# Shaping a minibinder against a DUF5615 protein

A tyrosine sits one place from the end of the target sequence, on a strand against which several binder side chains gather. The target is a DUF5615 domain-containing protein from Cyanobacteriota, and its partner is a 90-residue minibinder.

Target sequence: MSPVALLYTDEDMSAMVAILLKAQDLDVTTVPEQGTLGKSDREQLEFATSMDRCLLTHNRVDFERLHLEYMDNDNVHSGIIVIPQKTPYEVAQRISVLVKGLTADEIRNQLLYA

Starting design: MSEIEKEILALEAQLRFSEAIYKAAKAAHDAGAGANEDDDDNNADYPYELRVPVDNTILILYLPIKRFIFYQEKTIEALKRKIAKLKAQL

Here is the predicted structure of the unmutated complex.
Amino acid sequence: MSPVALLYTDEDMSAMVAILLKAQDLDVTTVPEQGTLGKSDREQLEFATSMDRCLLTHNRVDFERLHLEYMDNDNVHSGIIVIPQKTPYEVAQRISVLVKGLTADEIRNQLLYA
Amino acid sequence: MSEIEKEILALEAQLRFSEAIYKAAKAAHDAGAGANEDDDDNNADYPYELRVPVDNTILILYLPIKRFIFYQEKTIEALKRKIAKLKAQL
Repeated sequence: MSPVALLYTDEDMSAMVAILLKAQDLDVTTVPEQGTLGKSDREQLEFATSMDRCLLTHNRVDFERLHLEYMDNDNVHSGIIVIPQKTPYEVAQRISVLVKGLTADEIRNQLLYA
Repeated sequence: MSEIEKEILALEAQLRFSEAIYKAAKAAHDAGAGANEDDDDNNADYPYELRVPVDNTILILYLPIKRFIFYQEKTIEALKRKIAKLKAQL
């Protein structure tokens, strides 16, 4: 069991973010790498959860609604981290600090902000 | 330990974490944090930095305080329901 969460970026996040996170020794995969372009936000969250990966997104509103739906229906996910649009360097820095401060178990079922 | 008991322990750990960050956010809000928060701004920077001691470190959360509190209440309610359902199976 990895103490640090595994990560999955949605299609709206710059590819540079994943590169920077990998350079910081985080296990990250992306929509292009998984070939999941065109999936709905729900399908992306389901896919990330199937890989036990925390989803990283800039799309606050849609994933806040999905989180609420999951909690209301007693569903599970492997975590959602919402971050506003920033430079890829600042995005990667904020995500890295948050993710390295937590375990994958602590992130599971959480909606967090960076 | 049974599979159900293992799942209950994991959910209880998640609940304790959720309650800790919720309590910290509520205290900050009661002290005035998030008073200027705009619920409609999807691209708003999250200006409030909440520091929560977790284990041997300090977790730093950049939060839309009012929105975080709302969603965290729902998460806590869901975790409690999941735990109760599993305990009823024992």

All structures and binding outcomes here are computer predictions, not measurements. Each trial mutates the best design so far, and only improvements are carried forward.

## Trial 1: R to W at position 67, A to W at position 78

On the binder's second helix, R67 forms a salt bridge with target E64 near the like-charged R60, and A78 rests against target M71. This variant shows a large loss in predicted affinity.

W67 lies against target R60, while W78 contacts target M71, D74, V76 and N109. The missing salt bridge or crowding around M71 could be responsible.

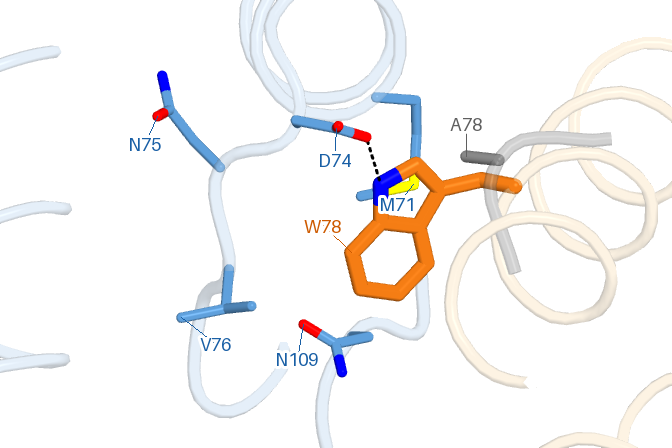
A to W at position 78, with the old side chain gray, the new one orange, and target residues including M71, D74 and N109 blue. Throughout, dashed lines are the polar contacts of just the one model drawn; the text counts only contacts that most of the models share.

## Trial 2: Y to H at position 62

Binder loop residue Y62 touches the target's terminal A114. Computationally, the binder carrying histidine binds comparably to the starting design.

H62 keeps that contact, adds a hydrogen bond to the A114 backbone and reaches target R94. Extra contacts need not bring a gain, and tyrosine stays.

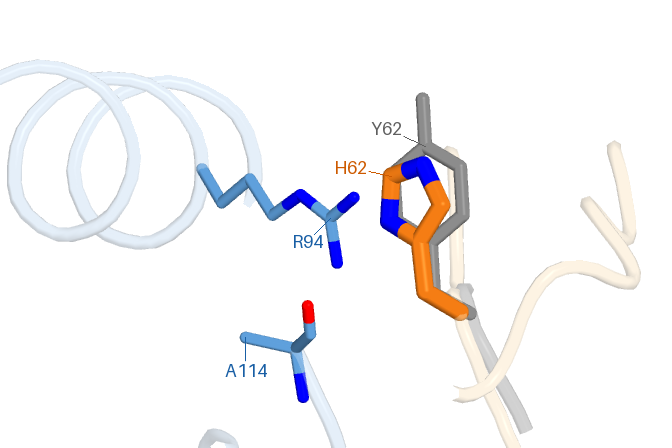
Y to H at position 62, beside target R94 and A114.

## Trial 3: A to S at position 78, K to R at position 82

Binder A78 meets target M71, and a helical turn later K82 lies against target D74 and hydrogen-bonds to the N75 backbone. With these mutations, predicted binding improves, and both are kept.

S78 still touches M71 and adds hydrogen bonds to its backbone and to D74, while R82 repeats the lysine's contacts. The small hydroxyl is a plausible source of the gain, though neither mutation is tested alone.

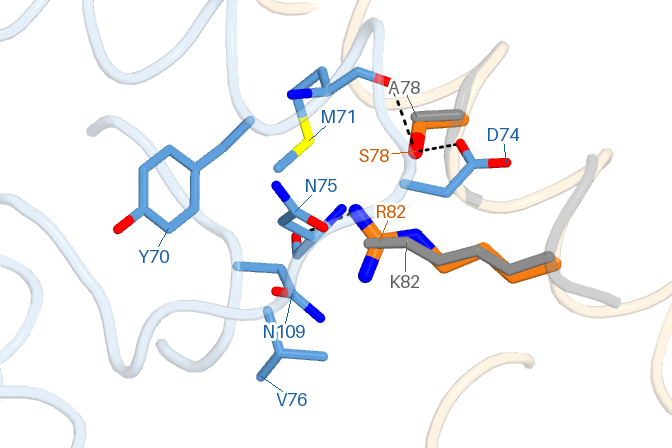
A to S at position 78 and K to R at position 82, near target M71, D74 and N75.

## Trial 4: N to S at position 42, Q to F at position 72

Binder loop residue N42 hydrogen-bonds to the backbone of target R60 and V61, and Q72, on the second helix, to target Q110. The pair greatly weakens modelled affinity.

S42 hardly reaches R60, and F72 trades its hydrogen bond for contact with target L112. Either loss of polar anchoring could explain the drop.

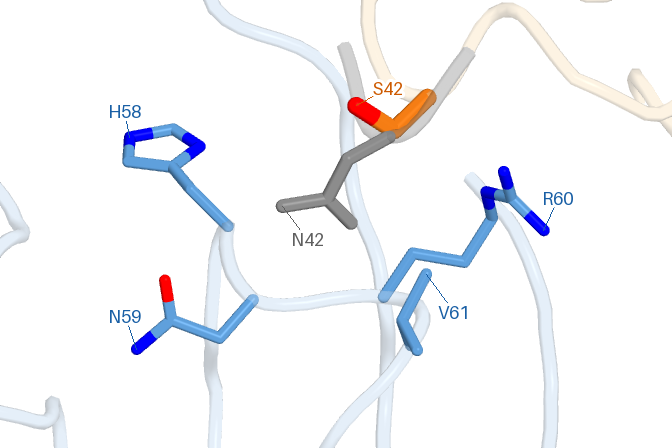
N to S at position 42, facing target N59, R60 and V61.

## Trial 5: N to D at position 42, T to N at position 75

Binder N42 holds the backbone of target R60 and V61, while T75, on the second helix, hydrogen-bonds to target H67 and touches M71. In this variant, the interaction is expected to be strongly disfavored.

D42 forms a salt bridge with R60 in place of the backbone bonds. Binder N75 keeps the threonine's partners and adds target Q110, but other contacts slip, including binder Y46 with target P84. No single cause stands out.

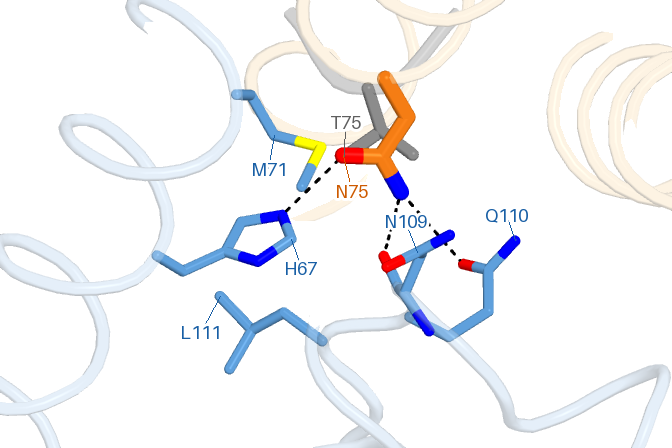
T to N at position 75, among target H67, M71 and Q110.

## Trial 6: F to V at position 17

On the binder's first helix, F17 spreads across target L102, E106, Q110 and L112. The valine variant outperforms the best design so far in predicted binding and is carried forward.

V17 touches just L102 and E106, while binder Q14 gains contact with E106 and a backbone hydrogen bond to Q110. The smaller side chain may let the helix settle more comfortably.

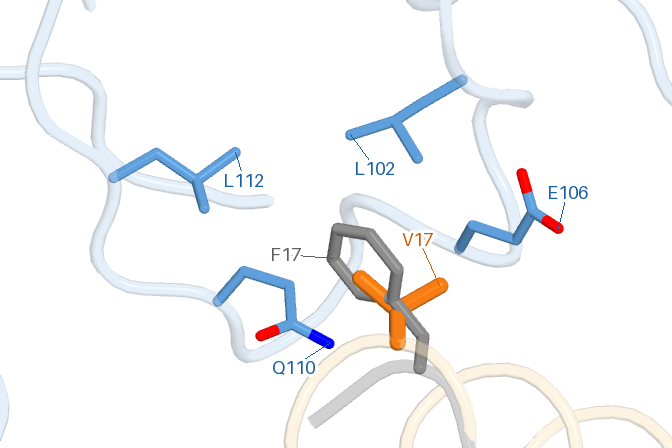
F to V at position 17, with target L102, E106, Q110 and L112.

## Trial 7: S to K at position 78

Binder S78 hydrogen-bonds to target D74 and the M71 backbone. Lysine brings a large loss in computed affinity.

K78 lies against target M71 and D72 without either bond, and binder T75 and R81 lose contacts with M71. Despite the nearby acids, this spot seems to need a compact side chain more than a positive charge.

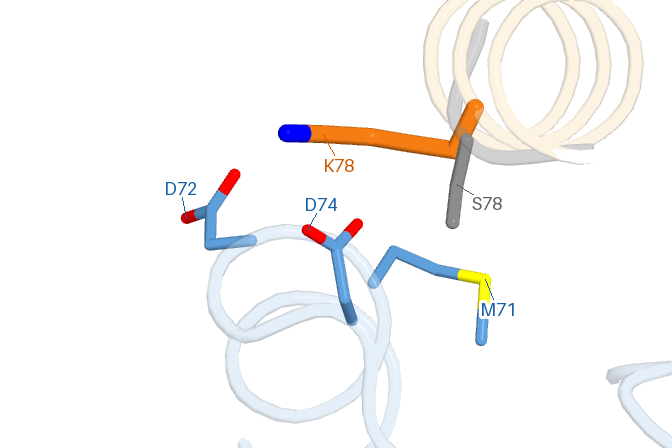
S to K at position 78, near target M71, D72 and D74.

## Trial 8: A to R at position 10, V to A at position 17, R to T at position 82

On the binder's first helix, A10 grazes target R108 and V17 meets target L102 and E106. Binder R82 engages target D74 and N75. Computationally, the triple mutant binds far less favorably than the best design so far.

R10 pairs with target D105 but approaches the positive R108, A17 loses L102, and T82 scarcely reaches D74. Repulsion and shortened side chains may both contribute.

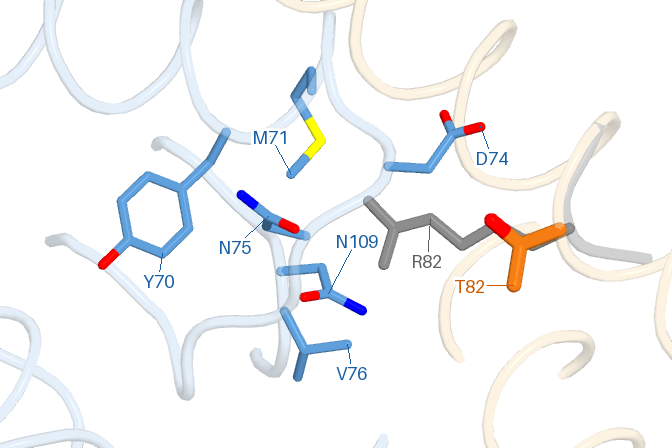
R to T at position 82, near target D74, N75 and V76.

## Trial 9: D to Y at position 39, L to F at position 61, L to P at position 63

In the binder's loops, D39 bonds through its backbone to target R60, and L63 touches target Y113. Binder strand residue L61 meets target L98. Predicted binding improves, and all three mutations are kept.

Y39 and P63 preserve the earlier contacts, while F61 spans target L98, L112 and Y113. Fuller coverage of this hydrophobic patch is a likely reason, but the credit cannot be divided.

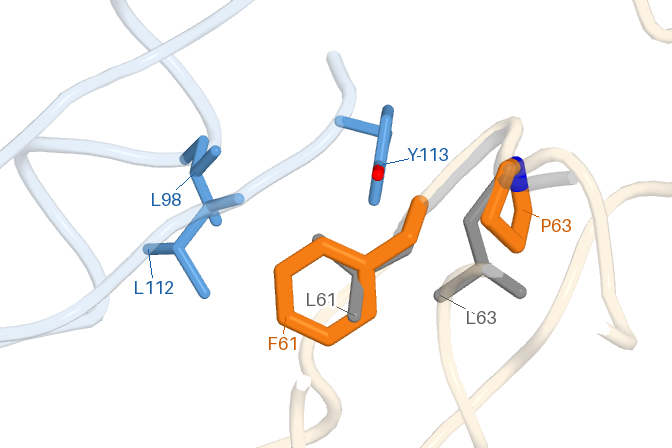
L to F at position 61 and L to P at position 63, with target L98, L112 and Y113.

## Trial 10: F to G at position 61, R to V at position 81

Binder F61 covers that patch, and R81, on the second helix, pairs with target D74 and bonds to the M71 backbone. These mutations sharply weaken predicted affinity.

G61 offers only a backbone hydrogen bond with target Y113, and V81 finds no lasting partner. Lost hydrophobic packing and the lost salt bridge are both plausible costs.

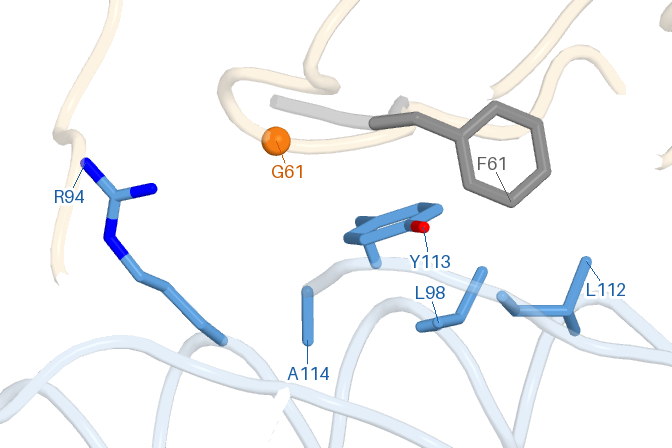
F to G at position 61, beside target L98, L112 and Y113.

## Trial 11: Y to F at position 48

Binder loop residue Y48 has no stable contact with the target. With phenylalanine, the interaction is expected to be essentially unaffected.

F48 makes no steady contact either, so the hydroxyl probably matters little to the interface. Tyrosine stays.

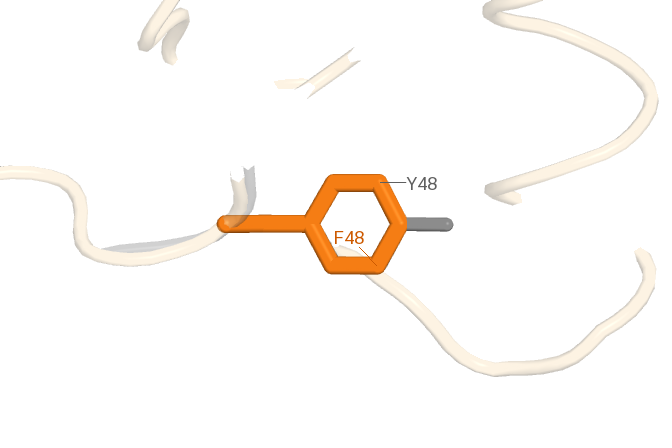
Y to F at position 48, with no target residue close enough to draw.

## Trial 12: N to D at position 42, F to M at position 61, F to L at position 68

Binder N42 engages target N59, R60 and V61, and F61 covers target L98, L112 and Y113. F68, on the binder's second helix, shares the latter two. This variant's modelled binding parallels that of the best design so far, so it is not adopted.

D42 and M61 keep their predecessors' contacts, while L68 retains only Y113. Methionine appears able to stand in for the ring, at least in this combination.

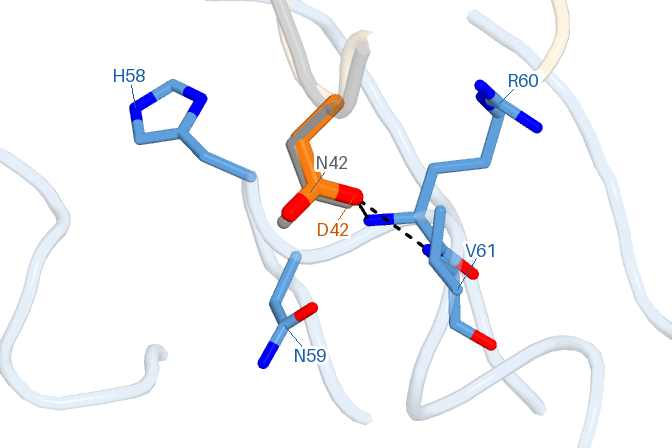
N to D at position 42, with target N59, R60 and V61.

## Trial 13: N to D at position 42

Binder N42 touches target N59 and V61 and bonds to the backbone of R60 and V61. Aspartate alone gives no appreciable change in predicted affinity and is not kept.

The similarly shaped D42 preserves these contacts. This casts suspicion on T to N at position 75 in trial 5, although the background and the aspartate's contacts differ there.

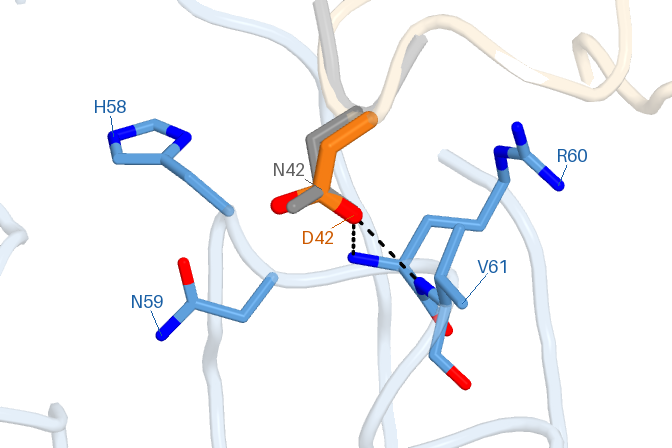
N to D at position 42, alongside target H58 through V61.

## Trial 14: E to Y at position 7, N to Y at position 43

On the binder's first helix, E7 forms a salt bridge with target R108, while loop residue N43 touches target Q85. Computationally, the binder carrying both tyrosines binds less favorably than the best design so far.

Y7 only brushes target V76, Y43 has no steady partner, and binder Y39 and D41 lose their backbone bonds to target R60. The broken charge pair, a disturbed loop or both may be responsible.

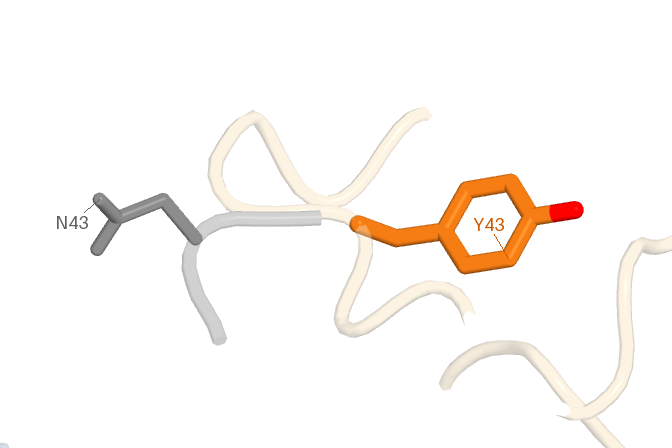
N to Y at position 43, with the old binder overlaid on the new pose and no target residue near enough to draw.

## Trial 15: F to L at position 68

Binder F68 rests against target L112 and Y113. With leucine, predicted binding is about the same, and phenylalanine stays.

Binder L68 keeps only Y113, and the salt bridge from binder R67 to target E64 disappears. Neither lost contact seems essential here.

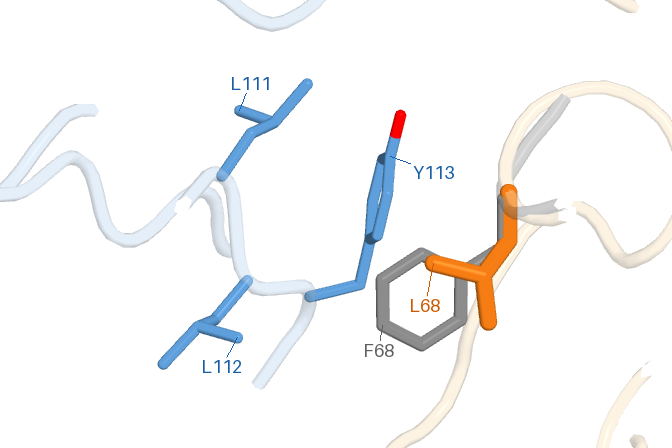
F to L at position 68, beside target L111, L112 and Y113.

## Trial 16: Q to T at position 14, D to W at position 38, R to Y at position 82

Binder Q14 reaches target D105, E106, R108, N109 and Q110. Binder loop residue D38 skims target R60, and R82 engages target D74 and N75. In this variant, the interaction is predicted to be disfavored.

T14 retains only D105 and Q110, W38 finds no stable contact, and Y82 shifts to target V76. Thinner polar networks on both helices probably contribute.

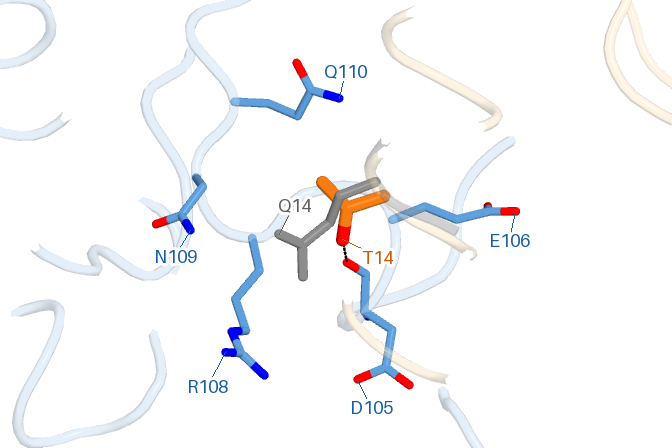
Q to T at position 14, among target D105, E106, R108, N109 and Q110.

## Trial 17: L to D at position 59

Binder strand residue L59 sits against target G101 and L102. The aspartate variant underperforms the best design so far in modelled binding.

D59 makes only glancing contact with target L98, and binder V17 loses L102, although binder I58 takes up the vacated contacts. A carboxylate is costly to strip of water and likely suits this nonpolar surface poorly.

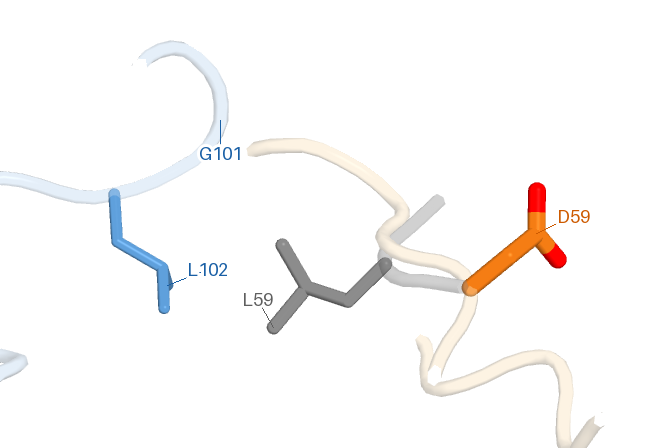
L to D at position 59, near target G101 and L102.

## Trial 18: R to Q at position 16, Y to I at position 39

R16, on the binder's first helix, has no steady partner, and binder Y39 bonds through its backbone to target R60. The variant shows no real change in computed affinity and is not kept.

Q16 likewise stays unengaged, and I39 keeps the backbone bond, which probably explains why the side chain matters little.

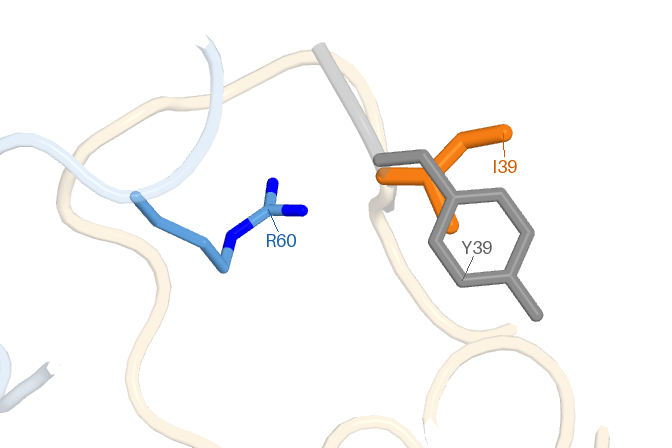
Y to I at position 39, beside target R60.

## The resulting design

The best design overall comes from trial 9, and its predicted binding is far better than that of the start, with a confidently modelled interface. It carries F to V at position 17, D to Y at position 39, L to F at position 61, L to P at position 63, A to S at position 78 and K to R at position 82.

Final design: MSEIEKEILALEAQLRVSEAIYKAAKAAHDAGAGANEDYDDNNADYPYELRVPVDNTILIFYPPIKRFIFYQEKTIESLKRRIAKLKAQL

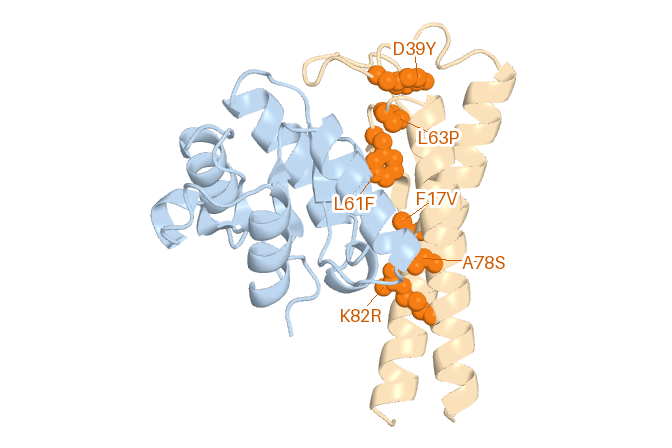
The whole final complex, with the target pale blue, the binder pale orange and the side chains that differ from the start as orange spheres.

## What this target wants from a binder

The predictions favor hydrophobic cover over target L98, L102, L112 and Y113. In the binder, that means leucine at position 59, a large nonpolar side chain such as phenylalanine or methionine at 61, phenylalanine or leucine at 68, and valine in preference to phenylalanine at 17.

Around this core, they favor polar side chains of suitable reach. Binder E7 and Q14 serve the target stretch around R108, and asparagine or aspartate at 42 holds the backbone of target R60 and V61. Binder T75, S78, R81 and R82 surround target M71 and D74. Much of this evidence comes from combined mutations, so individual contributions remain uncertain.

Binder positions 16, 39, 48 and 62 tolerate the replacements tried. The predictions argue against a negative charge at 59, a long or bulky side chain at 78, and combinations that strip away the packing at 61 or the surrounding polar anchors.